The binder covered a surface made mostly of loops on a DUF1573 domain-containing protein from Bacteroidota. The site included a short methionine-rich helix and the segment leading into it, a neighboring patch of proline and isoleucine side chains, and polar residues around the ends of two strands.

Target sequence: MKKLVVLAAGLLVFTACNNAADRIEAPTEPASETMMEALPAISFDTDFHDFGEIQEGEVVNYTFNFTNEGEGPLIISNAQGSCGCTVPQWPRQPIAPGATGEIKVSFNSSGRAGKQDKRVTLTTNAVPQTKVLNITSTVISNK

The starting design, a minibinder of 64 residues in four helices: SIIDVFDMTIRTAYDYYKSGDDDDYRNAVYKYLRQNREALKYMYYYYRDRGEEELVAFVEELLQ

Structure prediction before any mutation:
Amino acid sequence: MKKLVVLAAGLLVFTACNNAADRIEAPTEPASETMMEALPAISFDTDFHDFGEIQEGEVVNYTFNFTNEGEGPLIISNAQGSCGCTVPQWPRQPIAPGATGEIKVSFNSSGRAGKQDKRVTLTTNAVPQTKVLNITSTVISNK
Amino acid sequence: SIIDVFDMTIRTAYDYYKSGDDDDYRNAVYKYLRQNREALKYMYYYYRDRGEEELVAFVEELLQ
Repeated sequence: MKKLVVLAAGLLVFTACNNAADRIEAPTEPASETMMEALPAISFDTDFHDFGEIQEGEVVNYTFNFTNEGEGPLIISNAQGSCGCTVPQWPRQPIAPGATGEIKVSFNSSGRAGKQDKRVTLTTNAVPQTKVLNITSTVISNK
Repeated sequence: SIIDVFDMTIRTAYDYYKSGDDDDYRNAVYKYLRQNREALKYMYYYYRDRGEEELVAFVEELLQ
């Protein structure tokens, strides 16, 4: 009794509710219905950019602008280029409803002649979770 | 899925909790989650069933 009482009392003081079931009742509504009403939404003015003709070895940059058109905080957990030559930068902090943000994309054309079609894939807490941005260029060879 | 969306949001809030930062970004995410109590209740049981003990405790705190 003394050892069991001490362990139970220790849990009571600092870690969790004594009666989690009494304090955390099961949801009363289907989760999908409730969860859908207050989601963030990412919206881009454009999801495509053409750098045109560039000289092999150039590093070119473009900034994609977005707005959170949803009702919840927008979080971008990852942004990844389709190759190591395509490097995104993105805001790591939440974007408030109605606020804007930028995805900065750098493309390094070294070793890549001809038509180059590259993607940046964003992972977000919006639905759908994946957003793809496209860049294209025509890389002129150095010989 | 919508569950993965709330999981991402809750884990972002949990990162703020662990770091101890108290800024406007943290407060906005906490407020959003606290305003979505039914989703938090669902995620409590979702995490408990998967043995995510730290997230269970954190969601409990948000629900207070």

All structures and binding effects described here were predicted by computation, and none was measured. Each candidate was made from the best design so far, called the parent, and compared with it.

## Candidate 1: Lys41 to Arg

Changing Lys41 to Arg in the binder's third helix left predicted binding about the same. Lysine had rested against target Glu25 and Pro27, forming a salt bridge with the glutamate. Arginine kept the charge but lay against target Ile24, and binder Glu38 lost its hydrogen bonds to target Thr28. These polar links seemed dispensable or readily offset, and the starting design remained the parent.

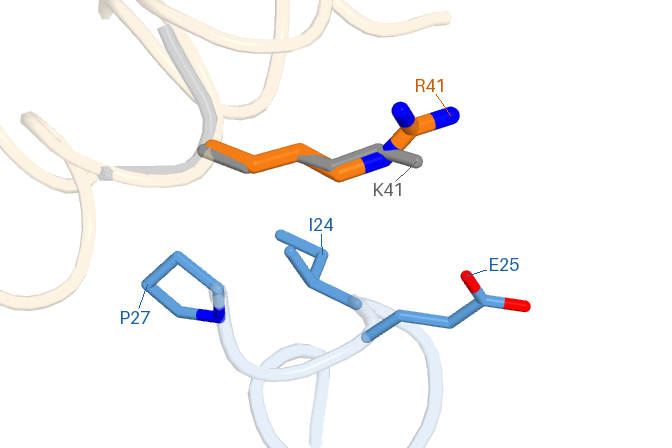
Lys41 to Arg, with the old side chain gray, the new one orange, and target Ile24, Glu25 and Pro27 blue. The close-ups each come from a single predicted structure, whose polar contacts are dashed; the text follows the consensus of the predictions, so the two can differ.

## Candidate 2: Positions 8, 25 and 45

Met8 to Phe, Tyr25 to Ala and Tyr45 to Asp, one in each of the first three helices, together made a far poorer predicted binder. Met8 had touched target Ser77, Thr124 and Asn125, Tyr25 had covered target Gln93 and Pro94, and Tyr45 had hydrogen-bonded to the backbone of target Ile24. The candidate could not be placed reliably on the target and was dropped. With three sites disturbed, this result alone could not assign blame.

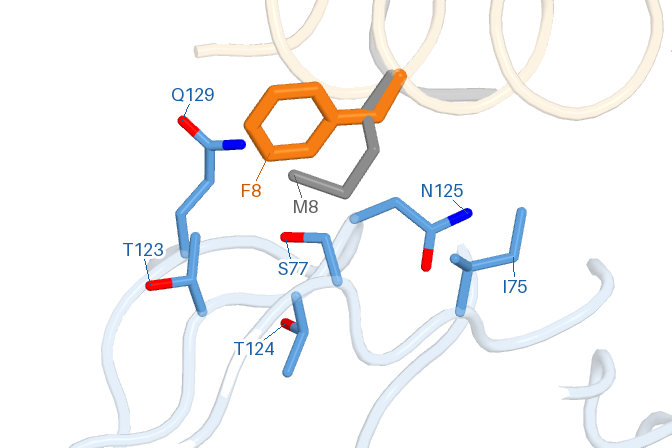
Met8 to Phe, with the variant laid onto the parent's pose near target Ser77, Thr124 and Asn125.

## Candidate 3: Met8 to Leu

Met8 to Leu, in the first helix, was predicted to stabilize the complex. Leucine met the same target residues, Ser77, Thr124 and Asn125. Nearby, binder Ile2 and Ile3 gained contact with target Ala31, while binder Ile2 and Phe6 left target Met35. Leucine is hydrophobic like methionine but shorter and less flexible, so it may have fitted the site with less loss of freedom. This candidate became the parent.

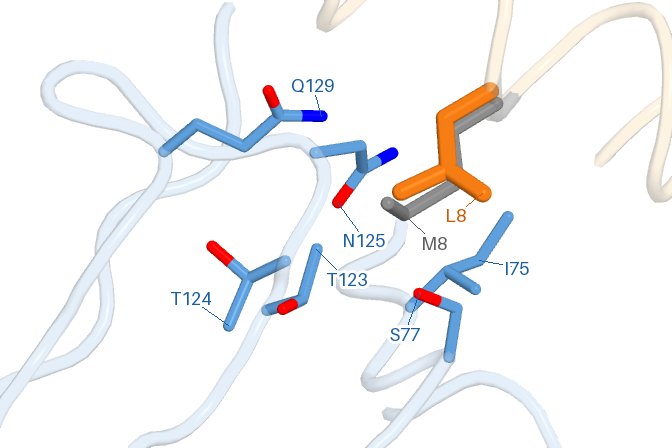
Met8 to Leu beside target Ile75, Ser77, Thr124 and Asn125.

## Candidate 4: Positions 3, 38 and 48

The combination of Ile3 to Val, Glu38 to Asn and Arg48 to Phe ranked level with the parent. In the first helix, the shorter valine only grazed target Ala31, where isoleucine had made firmer contact. In the third, Glu38 and Arg48 had hardly reached the target, and their replacements did no more. All three positions appeared peripheral, and the changes were not kept.

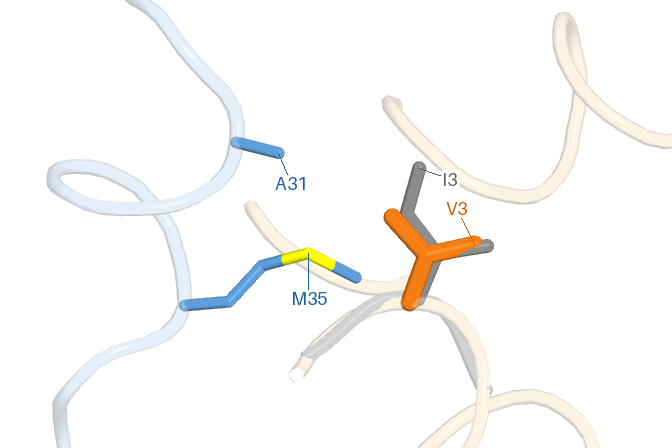
Ile3 to Val near target Ala31 and Met35.

## Candidate 5: Leu8 to His

With Leu8 to His, the design was predicted to bind worse. Histidine retained leucine's neighbors and added hydrogen bonds to target Ser77 and the backbone of target Thr124 and Asn125, while the binder shifted on the surface. Extra hydrogen bonds need not be a net gain, because polar groups give up water to form them. That cost, or the fit of a rigid ring, may have outweighed them here. Leu8 stayed.

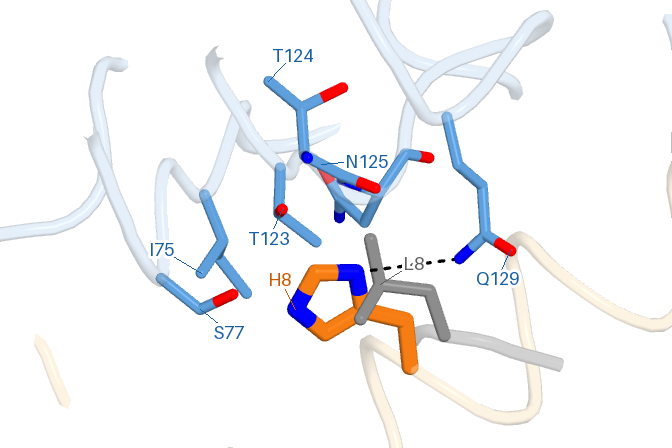
Leu8 to His among target Ser77, Thr123, Thr124 and Asn125.

## Candidate 6: Positions 2, 25 and 29

Ile2 to Val, Tyr25 to Phe and Val29 to Ala together ranked far worse. Near the binder's amino terminus, Val2 gave up target Ala31 and Glu33 and picked up Met35. In the second helix, Phe25 kept target Pro94 but exchanged Gln93 for Ile75, and Ala29 no longer reached that proline. Every change trimmed a side chain, so thinner packing was a plausible cause, though no single change was isolated. None was carried forward.

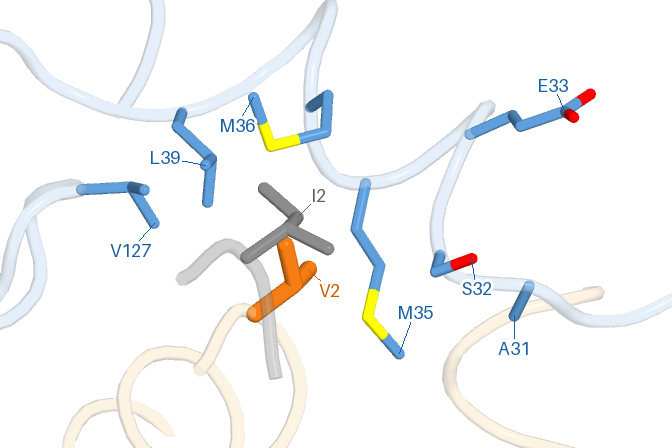
Ile2 to Val near target Ala31, Ser32, Glu33, Met35 and Met36.

## Candidate 7: Leu8 to Phe

Leu8 to Phe was predicted to destabilize the complex severely. Leucine had sat against target Ser77, Thr124 and Asn125, but with phenylalanine no dependable arrangement of the two proteins emerged. The ring was probably too bulky for this spot, which suggested that Phe8 could have been enough to spoil candidate 2. The parent kept its leucine.

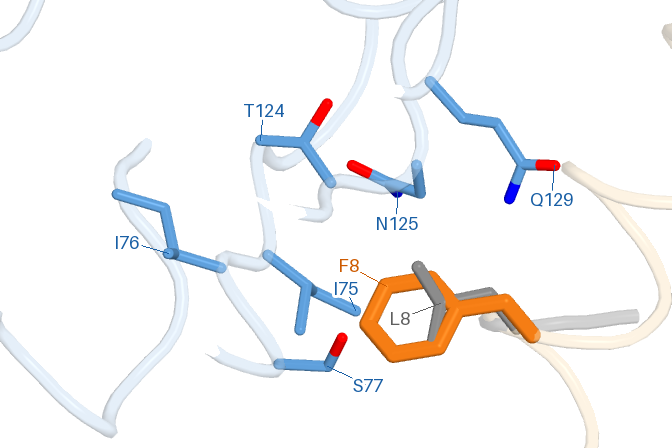
Leu8 to Phe beside target Ile75, Ser77, Thr124 and Asn125.

## Candidate 8: Asn36 to His

Asn36 to His, in the loop between the binder's second and third helices, made no clear difference to the ranking. Both side chains hydrogen-bonded to the backbone of target Glu37, although histidine lost the accompanying packing. Keeping that bond may have made the exchange neutral. It was not adopted.

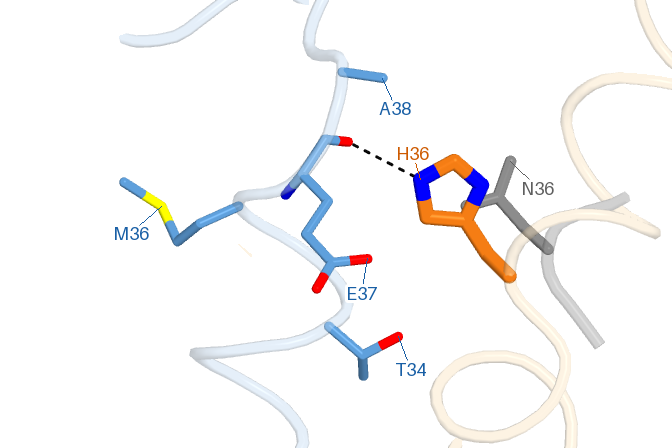
Asn36 to His near target Thr34, Met36, Glu37 and Ala38.

## Candidate 9: Glu60 to Ala

Predicted binding was essentially unchanged by Glu60 to Ala in the fourth helix. Glutamate had leaned on target Ala20, whereas alanine only brushed target Ile24. Removing the charge and most of the side chain cost little, implying a minor contact. The parent stayed as it was.

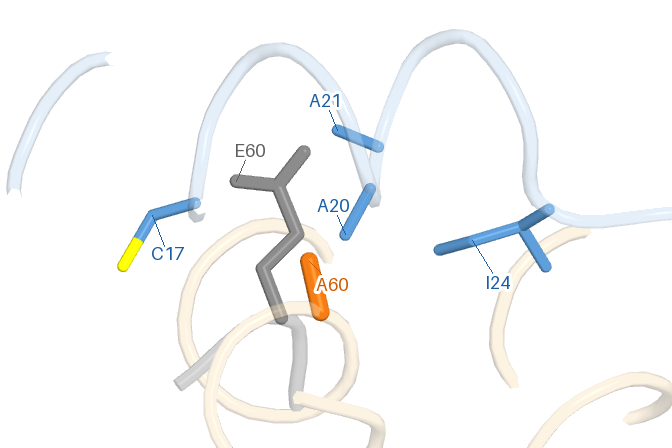
Glu60 to Ala near target Ala20, Ala21 and Ile24.

## Candidate 10: Tyr44 to Ile

Tyr44 to Ile, in the third helix, gave a comparable predicted binder. Tyrosine had lain against target Ala21 and Ile24, and isoleucine found no lasting partner. The binder shifted, bringing its Tyr42 against target Thr28 and Glu29. Either these contacts compensated or the old ones had mattered little. The change was set aside.

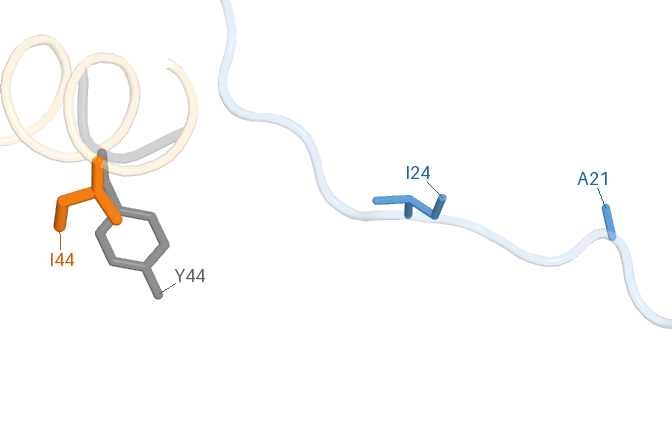
Tyr44 to Ile with target Ala21 and Ile24.

## Candidate 11: Val5 to Asn

Val5 to Asn, in the first helix, produced a poorer predicted binder. Valine had nestled against target Asn125, Val127 and Gln129. Asparagine kept only the first of these and hydrogen-bonded to the backbone of target Ala126, and the binder moved. As with histidine at position 8, a new hydrogen bond apparently did not repay the loss of a nonpolar side chain. The parent retained Val5.

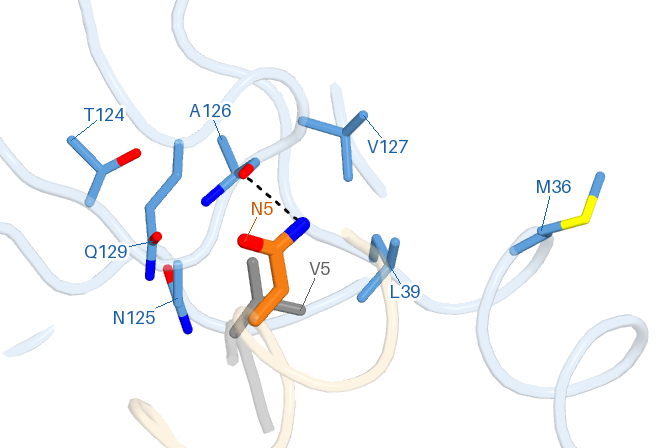
Val5 to Asn beside target Asn125, Ala126, Val127 and Gln129.

## Candidate 12: Leu8 to Tyr

The candidate carrying Leu8 to Tyr ranked far worse and was discarded. It yielded no trustworthy model of the complex to compare with leucine's fit against target Ser77, Thr124 and Asn125. Taken with histidine and phenylalanine, the result suggested that this site suited aliphatic side chains and accommodated rings poorly, especially larger ones.

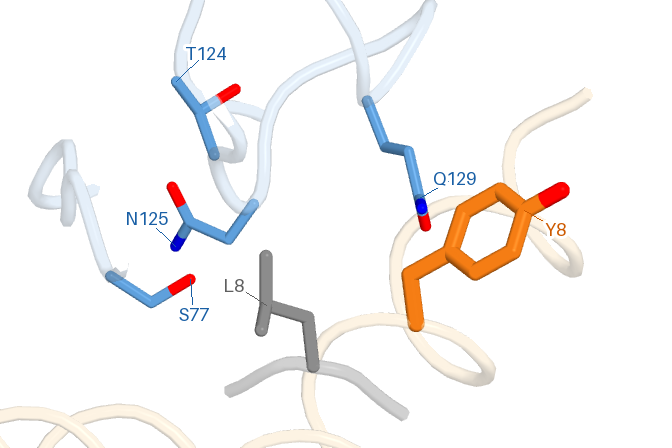
Leu8 to Tyr with target Ser77, Thr124, Asn125 and Gln129.

## Candidate 13: Arg26 to Trp

With Arg26 to Trp in the second helix, the design was predicted to bind better. Arginine had made no persistent contact, but tryptophan reached target Ile75 and Pro94. Its broad indole ring suits such nonpolar side chains and probably extended the patch beside binder Tyr25. Contacts also changed along the first helix, where binder Ile2 gained target Met35 and Leu39. Trp26 joined Leu8 in the new parent.

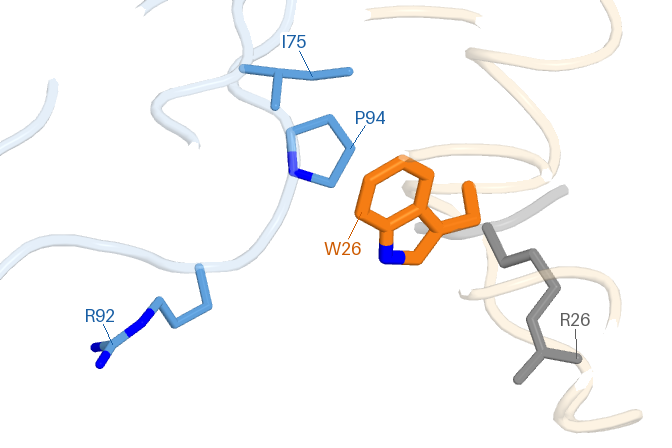
Arg26 to Trp near target Ile75, Arg92 and Pro94.

## Candidate 14: Thr9 to Ile

Thr9 to Ile, in the first helix, was predicted to destabilize the complex. Threonine had hydrogen-bonded to target Asn125. Isoleucine, which has no hydroxyl, lost that bond and pressed against target Ile75 instead. The added nonpolar contact seemingly could not make up for depriving the asparagine of a partner, and Thr9 was kept.

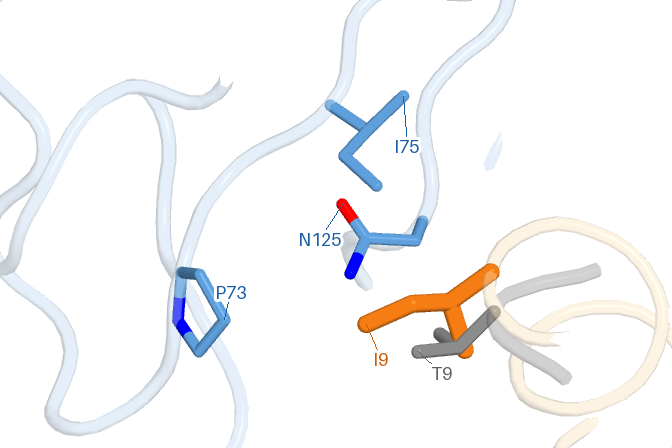
Thr9 to Ile with target Pro73, Ile75 and Asn125.

## Candidate 15: Phe6 to Tyr

Phe6 to Tyr, also in the first helix, ranked about the same as the parent. Either ring lay across target Met35 and Leu39, and tyrosine added a hydrogen bond to the methionine's backbone. The shared packing appeared to be what counted, with the new bond perhaps just replacing one to water. Phe6 remained.

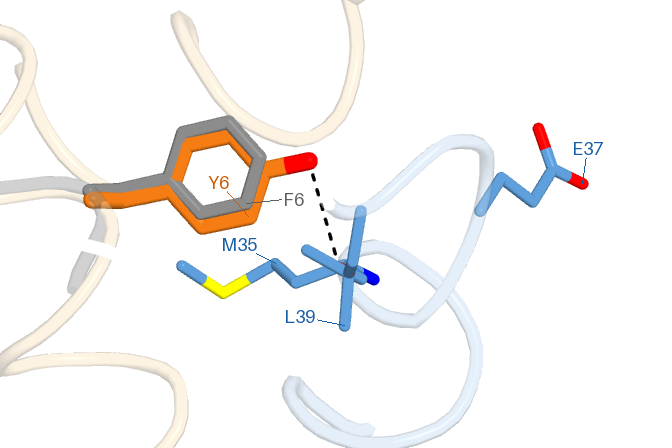
Phe6 to Tyr beside target Met35, Glu37 and Leu39.

## Candidate 16: Positions 5, 21 and 45

Val5 to Ala, Asp21 to Gly and Tyr45 to Asp together made a better predicted binder. Ala5, still nonpolar, kept target Asn125 and traded target Val127 for Leu39. Position 21, in a binder loop, had no stable contact before or after. Asp45 lost the tyrosine's packing and its hydrogen bonds to the backbone of target Ala21 and Ile24. The binder also shifted, and its Lys41, Tyr44 and Leu63 left target Ile24.

These contacts, mostly losses, did not readily explain the gain, and no one change could be credited. They did suggest that holding target Ile24 was unnecessary. All three changes passed into the parent.

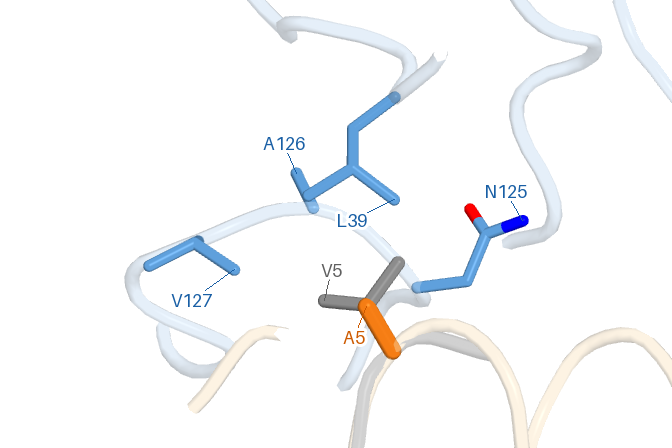
Val5 to Ala, with the old binder laid onto the new pose near target Leu39, Asn125, Ala126 and Val127.

## Candidate 17: Ile3 to Leu

Ile3 to Leu had no appreciable effect on predicted binding. In this parent, Ile3 had no consistent partner, whereas leucine touched target Glu29 and hydrogen-bonded to it through the binder's backbone. As with valine earlier, the position behaved like a tolerant edge of the interface. The change was not retained.

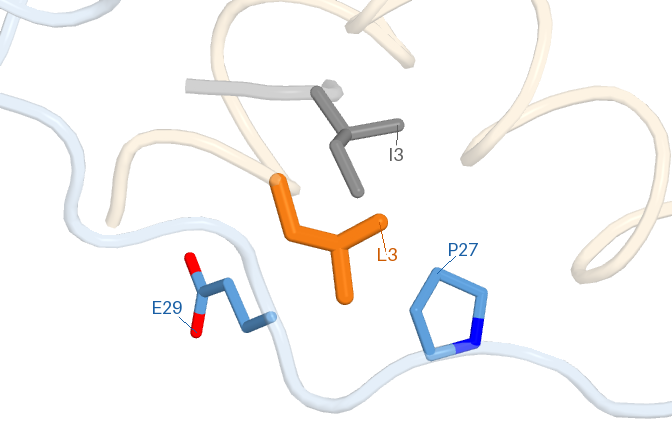
Ile3 to Leu near target Pro27 and Glu29.

## The resulting design

Candidate 16 was the best overall. It carried Val5 to Ala, Met8 to Leu, Asp21 to Gly, Arg26 to Trp and Tyr45 to Asp, ranked far better than the starting design, and had a confidently predicted interface.

Final sequence: SIIDAFDLTIRTAYDYYKSGGDDDYWNAVYKYLRQNREALKYMYDYYRDRGEEELVAFVEELLQ

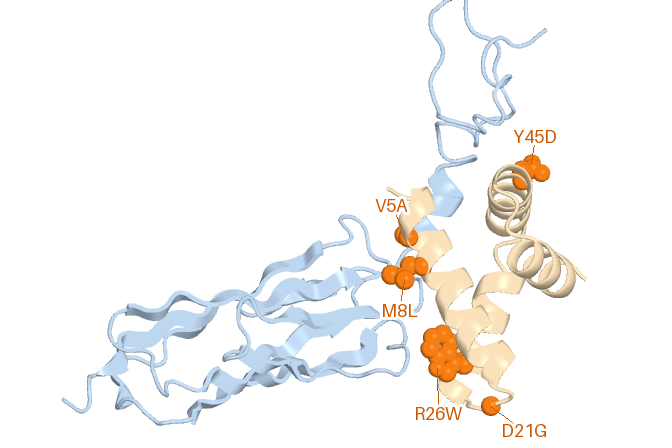
The whole final complex, with the target pale blue, the binder pale orange, and side chains that differ from the start as orange spheres.

The predictions favored an interface carried mainly by the binder's first two helices. Hydrophobic Ile2 and aromatic Phe6 covered target Met35 and Leu39. Around target Asn125, the preferred binder residues were a small nonpolar one at position 5, leucine at 8 and a hydrogen-bonding threonine at 9. On the second helix, Tyr25, Trp26 and Val29 supplied aromatic and aliphatic bulk around target Pro94, with the tryptophan also reaching target Ile75. Binder Tyr32 and Tyr42 hydrogen-bonded to the backbone of target Ala38 and Pro27, respectively, but were never varied.

The predictions argued against rings at position 8, asparagine at 5, isoleucine at 9, and trimming positions 2, 25 and 29 together, while contacts around target Ile24 appeared expendable. Overall, they favored well-sized nonpolar side chains and keeping the bond to target Asn125 over simply adding hydrogen bonds.